Researcher: The target is a TipAS antibiotic-recognition domain-containing protein from Nonomuraea.

Target sequence: MSANLNLTPEDRAELFGDFDPDAHAAEAEQRWGGSPAWTESTNRASSYTKEDWRRFMAEAADISARMADAMRSGAPADGDLAMDLVEEHRAHITRWCYTCTYEIHRGLGDMYVSDPRFTTTIDATSPGLATYFQAAIAANATRHNA

Starting minibinder: MRRRKEELKEELEFLEREYGNESPFYRAFFKVIRLFLKEIEETDDDDEIRRILENLLFFVEAEQIEMQDDEEFVRVADIIIEILEEFLS

The predicted pose of the binder on its target:
């Protein structure tokens, strides 16, 4: 049972990191030879174009880059700078994905440090970033009584 | 809708009992699922329940993509997706 994001396997690979030249060739034919895969969707993710997903990812990467800058400058994870950045992160998820409450956001932070596949990806921006992110998320949730 | 909501909770809680303590990832993953289920418990509005479950579906699908090389988790996520899609159909 595949994910119901109304994306072709090629689009999922391109957006989410499994690059395959043959998959891209199939995507190109599908896009220019017929309708987009998700034009009739009723849920939020199904209505997003490939450009929407790229913008979503670019904005997320910008938040991560600014978090890494804060960490490298020595800003504490429980300081206002780091907490305000993860508040932006929470708002970004809410805008694009699902209502990210402070309790859910804590859960995501716990997931980021729970498995090397998350941790390695986040730390590619800067070593230690996943732990810094998780700590800032927890502090921000506490700041908002969660 | 109330009976279906209760059946959904029972199915997801069963999966949590089966897999929820296998790793820190599974524990964190099912903690997030429980938070979505808590939101469903707090409303009787069918449209709100549908919206929350669509949000949960998005979450599970996103995590399945991220963990796509973990064959066991992909199967667990597929079961959850099927349960949610059946409810939403």
């Amino acid at each position: 049972m595949s994910a119901n994001l109304n994306l072709t396997p090629e689009d999922r690979a391109e957006l989410f990191g499994d690059f395959d030249p043959d998959a891209h060739a199939a995507e190109a034919e599908q896009r220019w030879g017929g309708s987009p895969a998700w034009t009739e969707s009723t849920n939020r993710a199904s209505s997003y174009t490939k450009e929407d997903w790229r913008r979503f990812m670019a904005e997320a990467a910008d938040i991560s880059a600014r978090m890494a800058d804060a960490m490298r400058s020595g800003a504490p994870a429980d300081g206002d700078l780091a907490m305000d950045l993860v508040e932006e992160h929470r708002a970004h998820i809410t805008r694009w994905c699902y209502t990210c409450t402070y309790e859910i956001h804590r859960g995501l932070g716990d997931m980021y440090v729970s498995d090397p596949r998350f941790t390695t990806t986040i730390d590619a921006t800067s070593p230690g970033l996943a732990t810094y992110f998780q700590a800032a998320i927890a502090a921000n949730a506490t700041r908002h009584n969660a | 809708m109330r009976r279906r909501k209760e059946e959904l909770k029972e199915e997801l809680e069963f999966l949590e009992r089966e897999y929820g303590n296998e790793s820190p990832f599974y524990r964190a993953f099912f903690k997030v699922i429980r938070l979505f289920l808590k939101e469903i418990e707090e409303t009787d509005d069918d449209d709100e329940i549908r919206r929350i479950l669509e949000n949960l579906l998005f979450f599970v699908e996103a995590e399945q993509i991220e963990m796509q090389d973990d064959e066991e988790f992909v199967r667990v996520a597929d079961i959850i997706i099927e349960i949610l899609e059946e409810f939403l159909s």

Modeller: Every structure and outcome here is a computed prediction, not a measurement.

Researcher: The first candidate changes binder glutamate 63 to threonine and glutamate 66 to methionine. These helix 3 glutamates lie against target Met111 and Phe118, respectively. How would you describe the impact on binding?

Modeller: Positive, the predictions say, so this becomes the current lead. Both positions keep their partners, though binder Phe25 loses target Met111. Uncharged side chains probably suit this greasy patch better, but neither substitution can be credited alone.

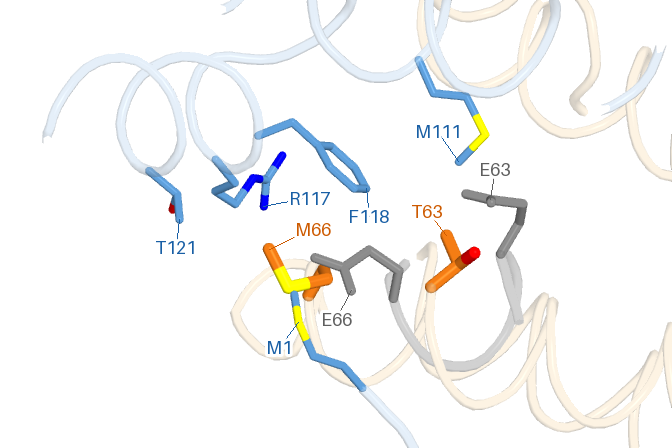
Glutamate 63 to threonine and glutamate 66 to methionine near target Met111 and Phe118, with old side chains gray, new ones orange and target residues blue. Dashes in these pictures mark polar contacts in a single prediction; some don't hold up in repeat predictions, and the text doesn't count them.

Researcher: Binder Ser89, at the chain's end, has no stable target contact. Is serine 89 to alanine predicted to bind better?

Modeller: No, predicted comparable, so the lead stands. Alanine finds no partner either, which likely explains it.

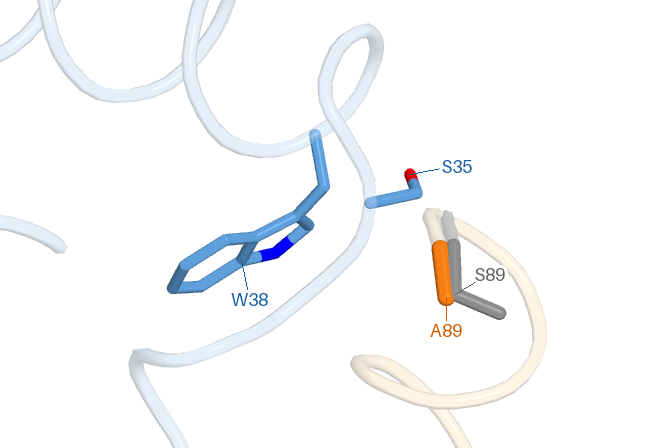
Serine 89 to alanine, old binder overlaid on the new pose, with target Ser35 and Trp38.

Researcher: Take glutamate 6 to arginine, lysine 38 to arginine and alanine 62 to leucine, in binder helices 1, 2 and 3. Glu6 has no steady partner, Lys38 forms a salt bridge with target Glu103, and Ala62 grazes target Met1. Upgrade or downgrade?

Modeller: A predicted upgrade, and all three carry forward. Arg6 stays unengaged, Arg38 keeps the bridge, and Leu62 reaches target Trp53 and Cys97. The binder shifts, bringing its Phe58 onto target Leu5 and its Ile65 onto target Leu5 and Phe16, while giving up some other contacts. Added hydrophobic packing plausibly helps, though leucine's share isn't isolated.

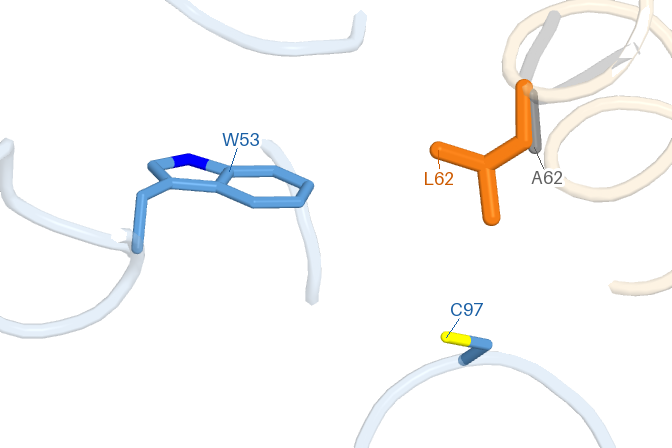
Alanine 62 to leucine, old binder overlaid on the new pose, with target Trp53 and Cys97.

Researcher: Binder Glu61, in helix 3, hydrogen-bonds to target Ser2 and Asn4. What impact does glutamate 61 to lysine have?

Modeller: Negligible, as modelled, so glutamate stays. Lysine bonds to the backbone of target Ala3 and rests on Leu5, apparently an even trade along the target's N-terminal segment.

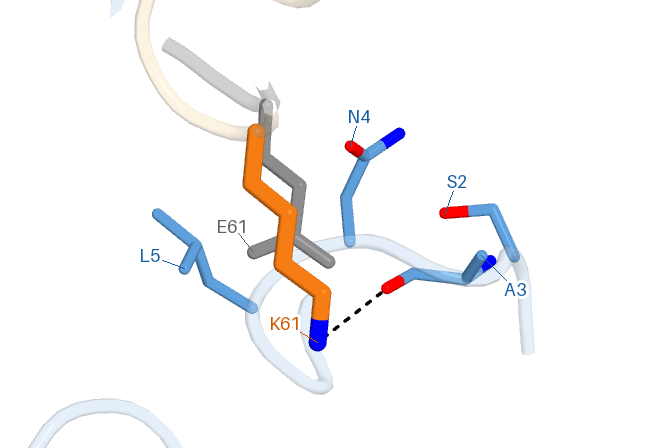
Glutamate 61 to lysine, with target Ser2, Ala3, Asn4 and Leu5.

Researcher: Earlier in that helix, Glu54 leans on target Asn43. Does glutamate 54 to arginine make a better predicted binder?

Modeller: No, a comparable one, and it isn't kept. Arginine meets the same asparagine, suggesting charge matters little here. Binder Gln68 also picks up target Phe19.

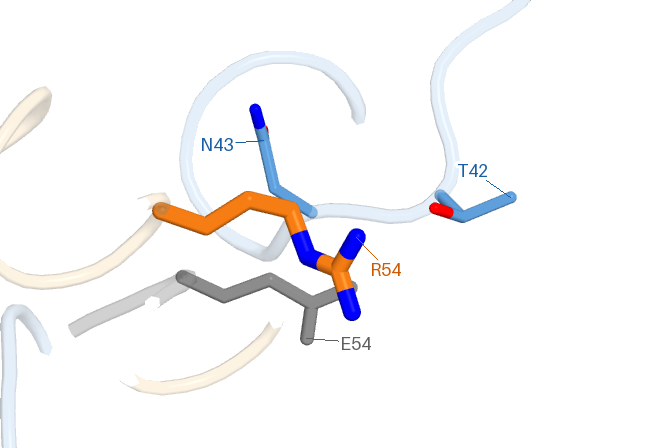
Glutamate 54 to arginine, with target Thr42 and Asn43.

Researcher: Neighbouring binder Asn55 sits against target Tyr98. Is asparagine 55 to leucine an upgrade or a downgrade?

Modeller: A large predicted downgrade, so it is dropped. Leucine touches target Cys97 and Tyr98, but binder Leu62 loses target Cys97 and binder Ile65 loses target Leu5. Leucine's particular shape may unsettle packing further along helix 3.

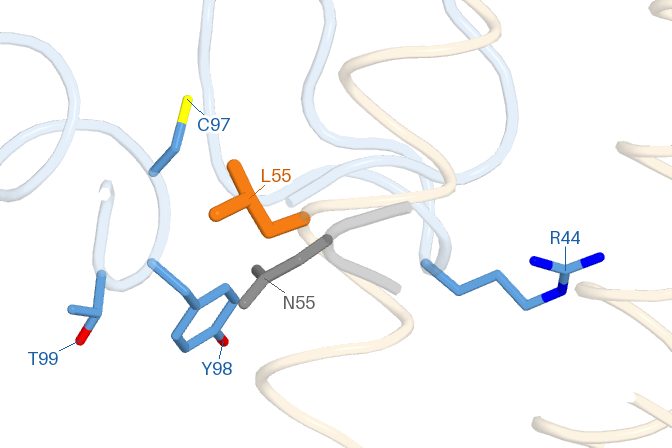
Asparagine 55 to leucine, with target Cys97 and Tyr98.

Researcher: What is the impact of asparagine 55 to phenylalanine with glutamine 64 to phenylalanine? In the lead's helix 3, Asn55 contacts target Tyr98, while Gln64 only brushes target Met1 and Ser2.

Modeller: Predicted to be negligible, and neither is retained. Phe55 meets target Ile93, Cys97, Tyr98, Cys100 and Ile104, while Phe64 has no stable partner. The binder repositions, separating its Phe36 from target Tyr98 and its Phe58 from target Leu5, so gains and losses may cancel.

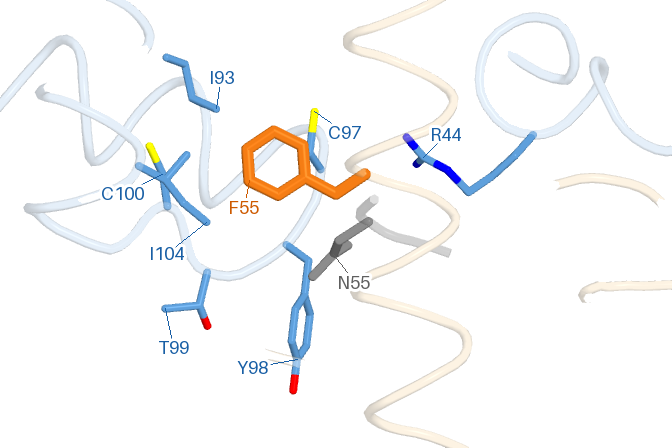
Asparagine 55 to phenylalanine, with target Ile93, Cys97, Tyr98, Cys100 and Ile104.

Researcher: In binder helix 3, Phe58 nestles among target Leu5, Ala45, Trp53 and Cys97, and Phe59 among target Tyr98, Leu108 and Met111. Is phenylalanine 58 to methionine with phenylalanine 59 to valine predicted to bind better?

Modeller: No, predicted far worse, so both rings stay. Met58 trades target Trp53 for Tyr98, and Val59 reaches only target Tyr98. Binder Leu62 also loses target Trp53. The rings probably fill hydrophobic space that these replacements cannot, though either substitution could dominate.

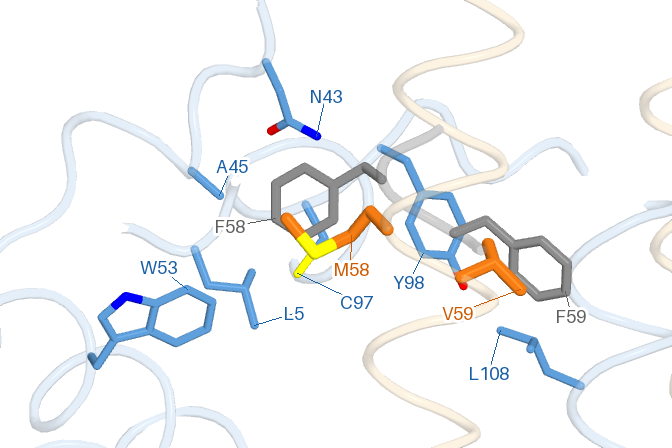
Phenylalanine 58 to methionine and phenylalanine 59 to valine, with target Trp53, Cys97, Tyr98 and Leu108.

Researcher: Binder Gln68, in a loop, has no lasting target contact. Is glutamine 68 to tyrosine an upgrade or a downgrade?

Modeller: Neither; a predicted sideways move, leaving the lead unchanged. Tyrosine reaches target His24, Arg31 and Trp32, and binder Asp69 pairs with target Arg117. The contacts don't explain why no benefit follows.

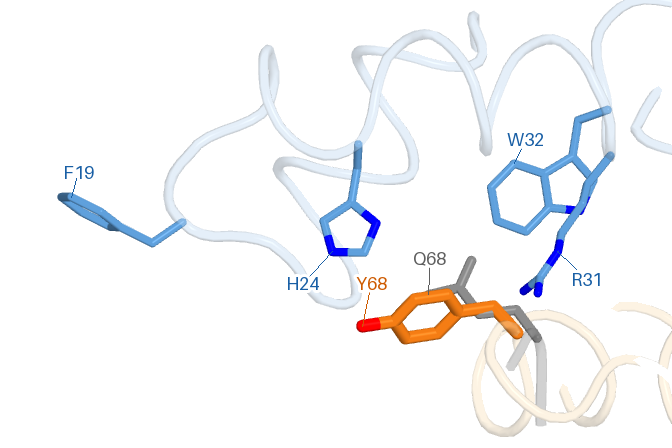
Glutamine 68 to tyrosine, with target His24, Arg31 and Trp32.

Researcher: In binder helix 2, Ala28 lies against target Asp110 and Met111. How would you describe the impact of alanine 28 to tryptophan?

Modeller: Strongly negative in the prediction, so it is discarded. Tryptophan lands on target Gly107 and Leu108, and the binder moves, its Val32, Leu35 and Phe36 losing target Gly107, Glu103 and Ile104, respectively. The double ring is probably too bulky for such closely packed helices.

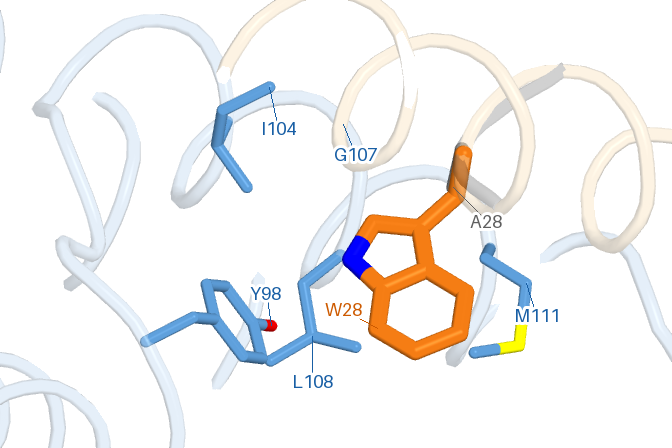
Alanine 28 to tryptophan, old binder overlaid on the new pose, with target Gly107, Leu108 and Met111.

Researcher: At that same site beside target Asp110 and Met111, is alanine 28 to isoleucine predicted to beat the current lead?

Modeller: No, predicted comparable, so alanine remains. Isoleucine keeps both partners and adds target Gly107. The site seems to accept moderate bulk without rewarding it.

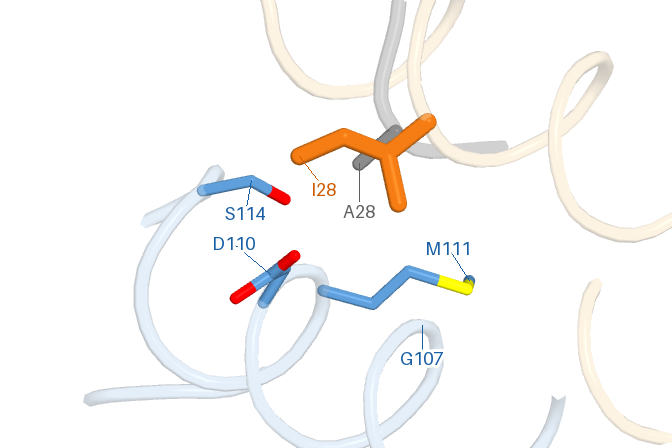
Alanine 28 to isoleucine, with target Gly107, Asp110 and Met111.

Researcher: Binder Leu62 contacts target Trp53 and Cys97, and binder Asp78, in helix 4, skims target Met1. Is leucine 62 to phenylalanine with aspartate 78 to arginine an upgrade or a downgrade?

Modeller: Neither, as modelled, and the lead holds. Phe62 switches to target Phe16 and Phe56, while Arg78 still only skims target Met1. One set of hydrophobic contacts probably replaces another.

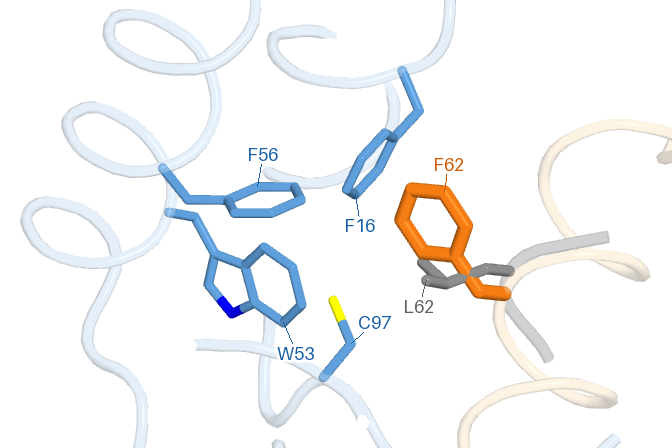
Leucine 62 to phenylalanine, with target Phe16, Trp53, Phe56 and Cys97.

Researcher: Binder loop residue Asp70 forms a salt bridge with target Arg117. What impact does aspartate 70 to tyrosine have?

Modeller: A positive one is predicted, making this the current lead. Tyrosine lies against that arginine, binder Thr63 regains target Met111, and binder Phe58 exchanges target Leu5 for Arg44. An aromatic ring against arginine may be worth more than a salt bridge competing with water.

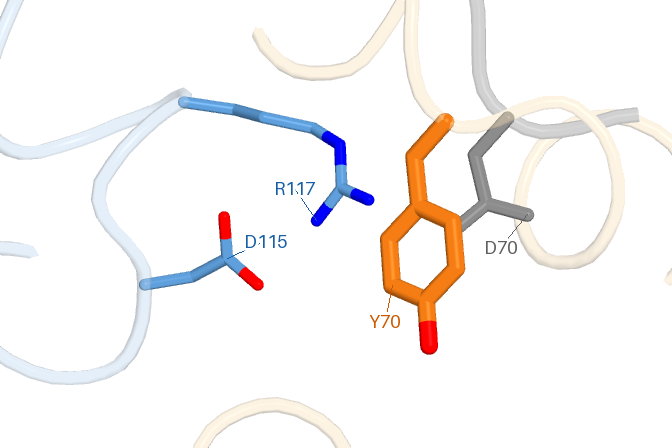
Aspartate 70 to tyrosine, with target Asp115 and Arg117.

Researcher: Binder Ile65, in helix 3, touches target Leu5, Arg12 and Phe16. Is isoleucine 65 to leucine predicted to bind better?

Modeller: No, predicted comparable, so isoleucine stays. Leucine keeps the same partners, suggesting that branching matters little here.

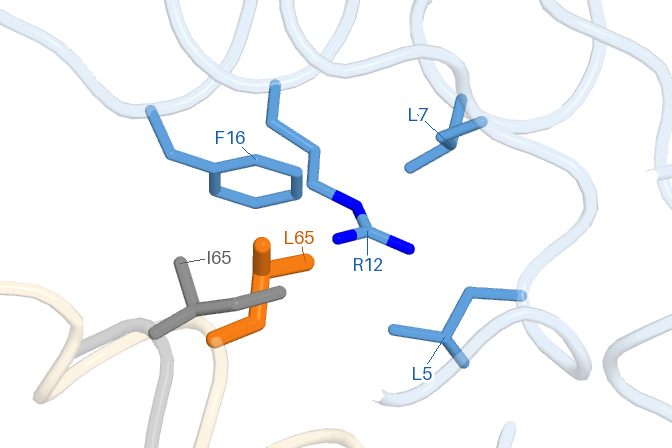
Isoleucine 65 to leucine, with target Leu5, Arg12 and Phe16.

Researcher: In binder helix 2, Pro24 hardly reaches target Ser114, and Leu35 rests on target Glu103 and Ile104. Is proline 24 to aspartate with leucine 35 to isoleucine an upgrade or a downgrade?

Modeller: A sideways move in the prediction, so neither carries forward. Asp24 settles against the serine and Ile35 keeps leucine's partners, probably leaving the fit much the same.

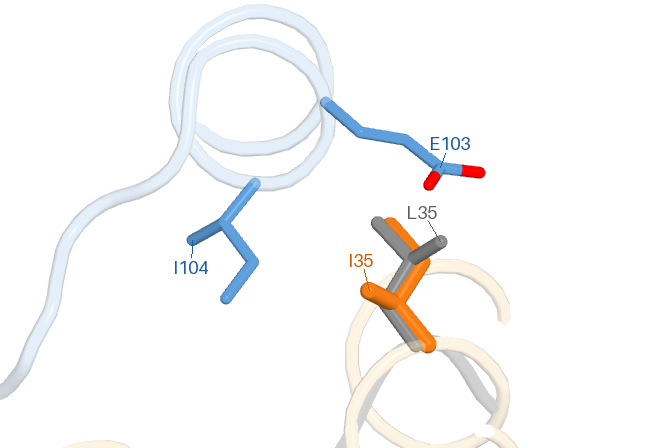
Leucine 35 to isoleucine, with target Glu103 and Ile104.

Researcher: Binder Phe29, in helix 2, grazes target Met111, and binder Tyr70 lies on target Arg117. What is the impact of phenylalanine 29 to alanine with tyrosine 70 to phenylalanine?

Modeller: Negative, as computed, so the lead stands. Ala29 contacts the methionine, but Phe70 moves to target His24, Glu27, Ala28, Arg31 and Trp32. The binder shifts, and its Phe58 loses target Tyr48 and Trp53. That lost packing may be the cost, and either substitution could cause it.

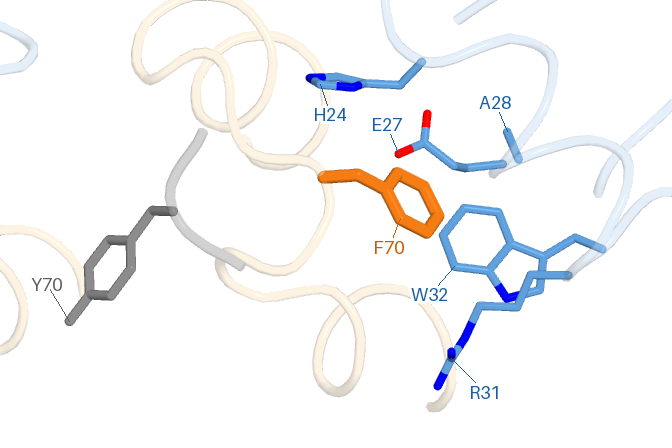
Tyrosine 70 to phenylalanine, old binder overlaid on the new pose, with target His24, Arg31 and Trp32.

Researcher: In binder helix 3, Glu54 touches target Asn43, and Glu61 touches target Asn4 and Leu5. Is glutamate 54 to glutamine with glutamate 61 to lysine predicted to bind better?

Modeller: No, predicted comparable, so both glutamates remain. Gln54 brushes target Thr42 and Asn43, and Lys61 meets target Ala3. Neither negative charge appears essential.

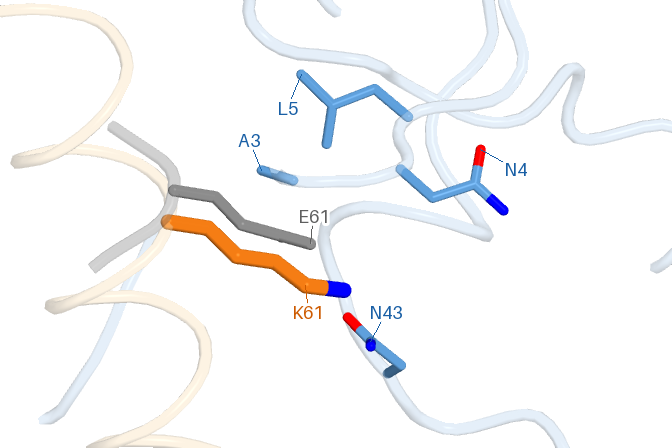
Glutamate 61 to lysine, with target Ala3, Asn4 and Leu5.

Researcher: Which candidate is best overall?

Modeller: The one carrying Arg6, Arg38, Leu62, Thr63, Met66 and Tyr70. It is predicted to bind far better than the starting design, with a confidently modelled interface.

Final sequence: MRRRKRELKEELEFLEREYGNESPFYRAFFKVIRLFLREIEETDDDDEIRRILENLLFFVELTQIMMQDYEEFVRVADIIIEILEEFLS

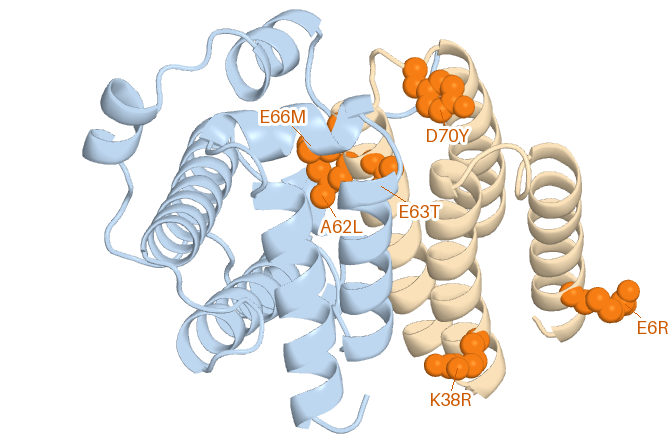
The final complex, target pale blue and binder pale orange, with side chains that differ from the start as orange spheres.

Researcher: What does this target want from a binder?

Modeller: The predictions favor a largely hydrophobic face on helix 3. Binder Phe58 and Phe59 supply aromatic bulk against target Trp53, Cys97, Tyr98 and Leu108, extended by sizeable nonpolar residues at binder positions 62 and 65. Uncharged residues at 63 and 66 suit target Met111 and Phe118, and tyrosine at 70 is favored over aspartate beside target Arg117.

On binder helix 2, they favor a small or medium residue at 28. The best design also keeps nonpolar Val32, Leu35 and Phe36, with Lys31 and Arg38 pairing with target Asp110 and Glu103.

They argue against tryptophan at binder position 28, leucine at 55, shrinking 58 and 59 together, and combining alanine at 29 with phenylalanine at 70. Charge changes at 54 and 61 make little predicted difference, and extra contacts alone don't guarantee a gain.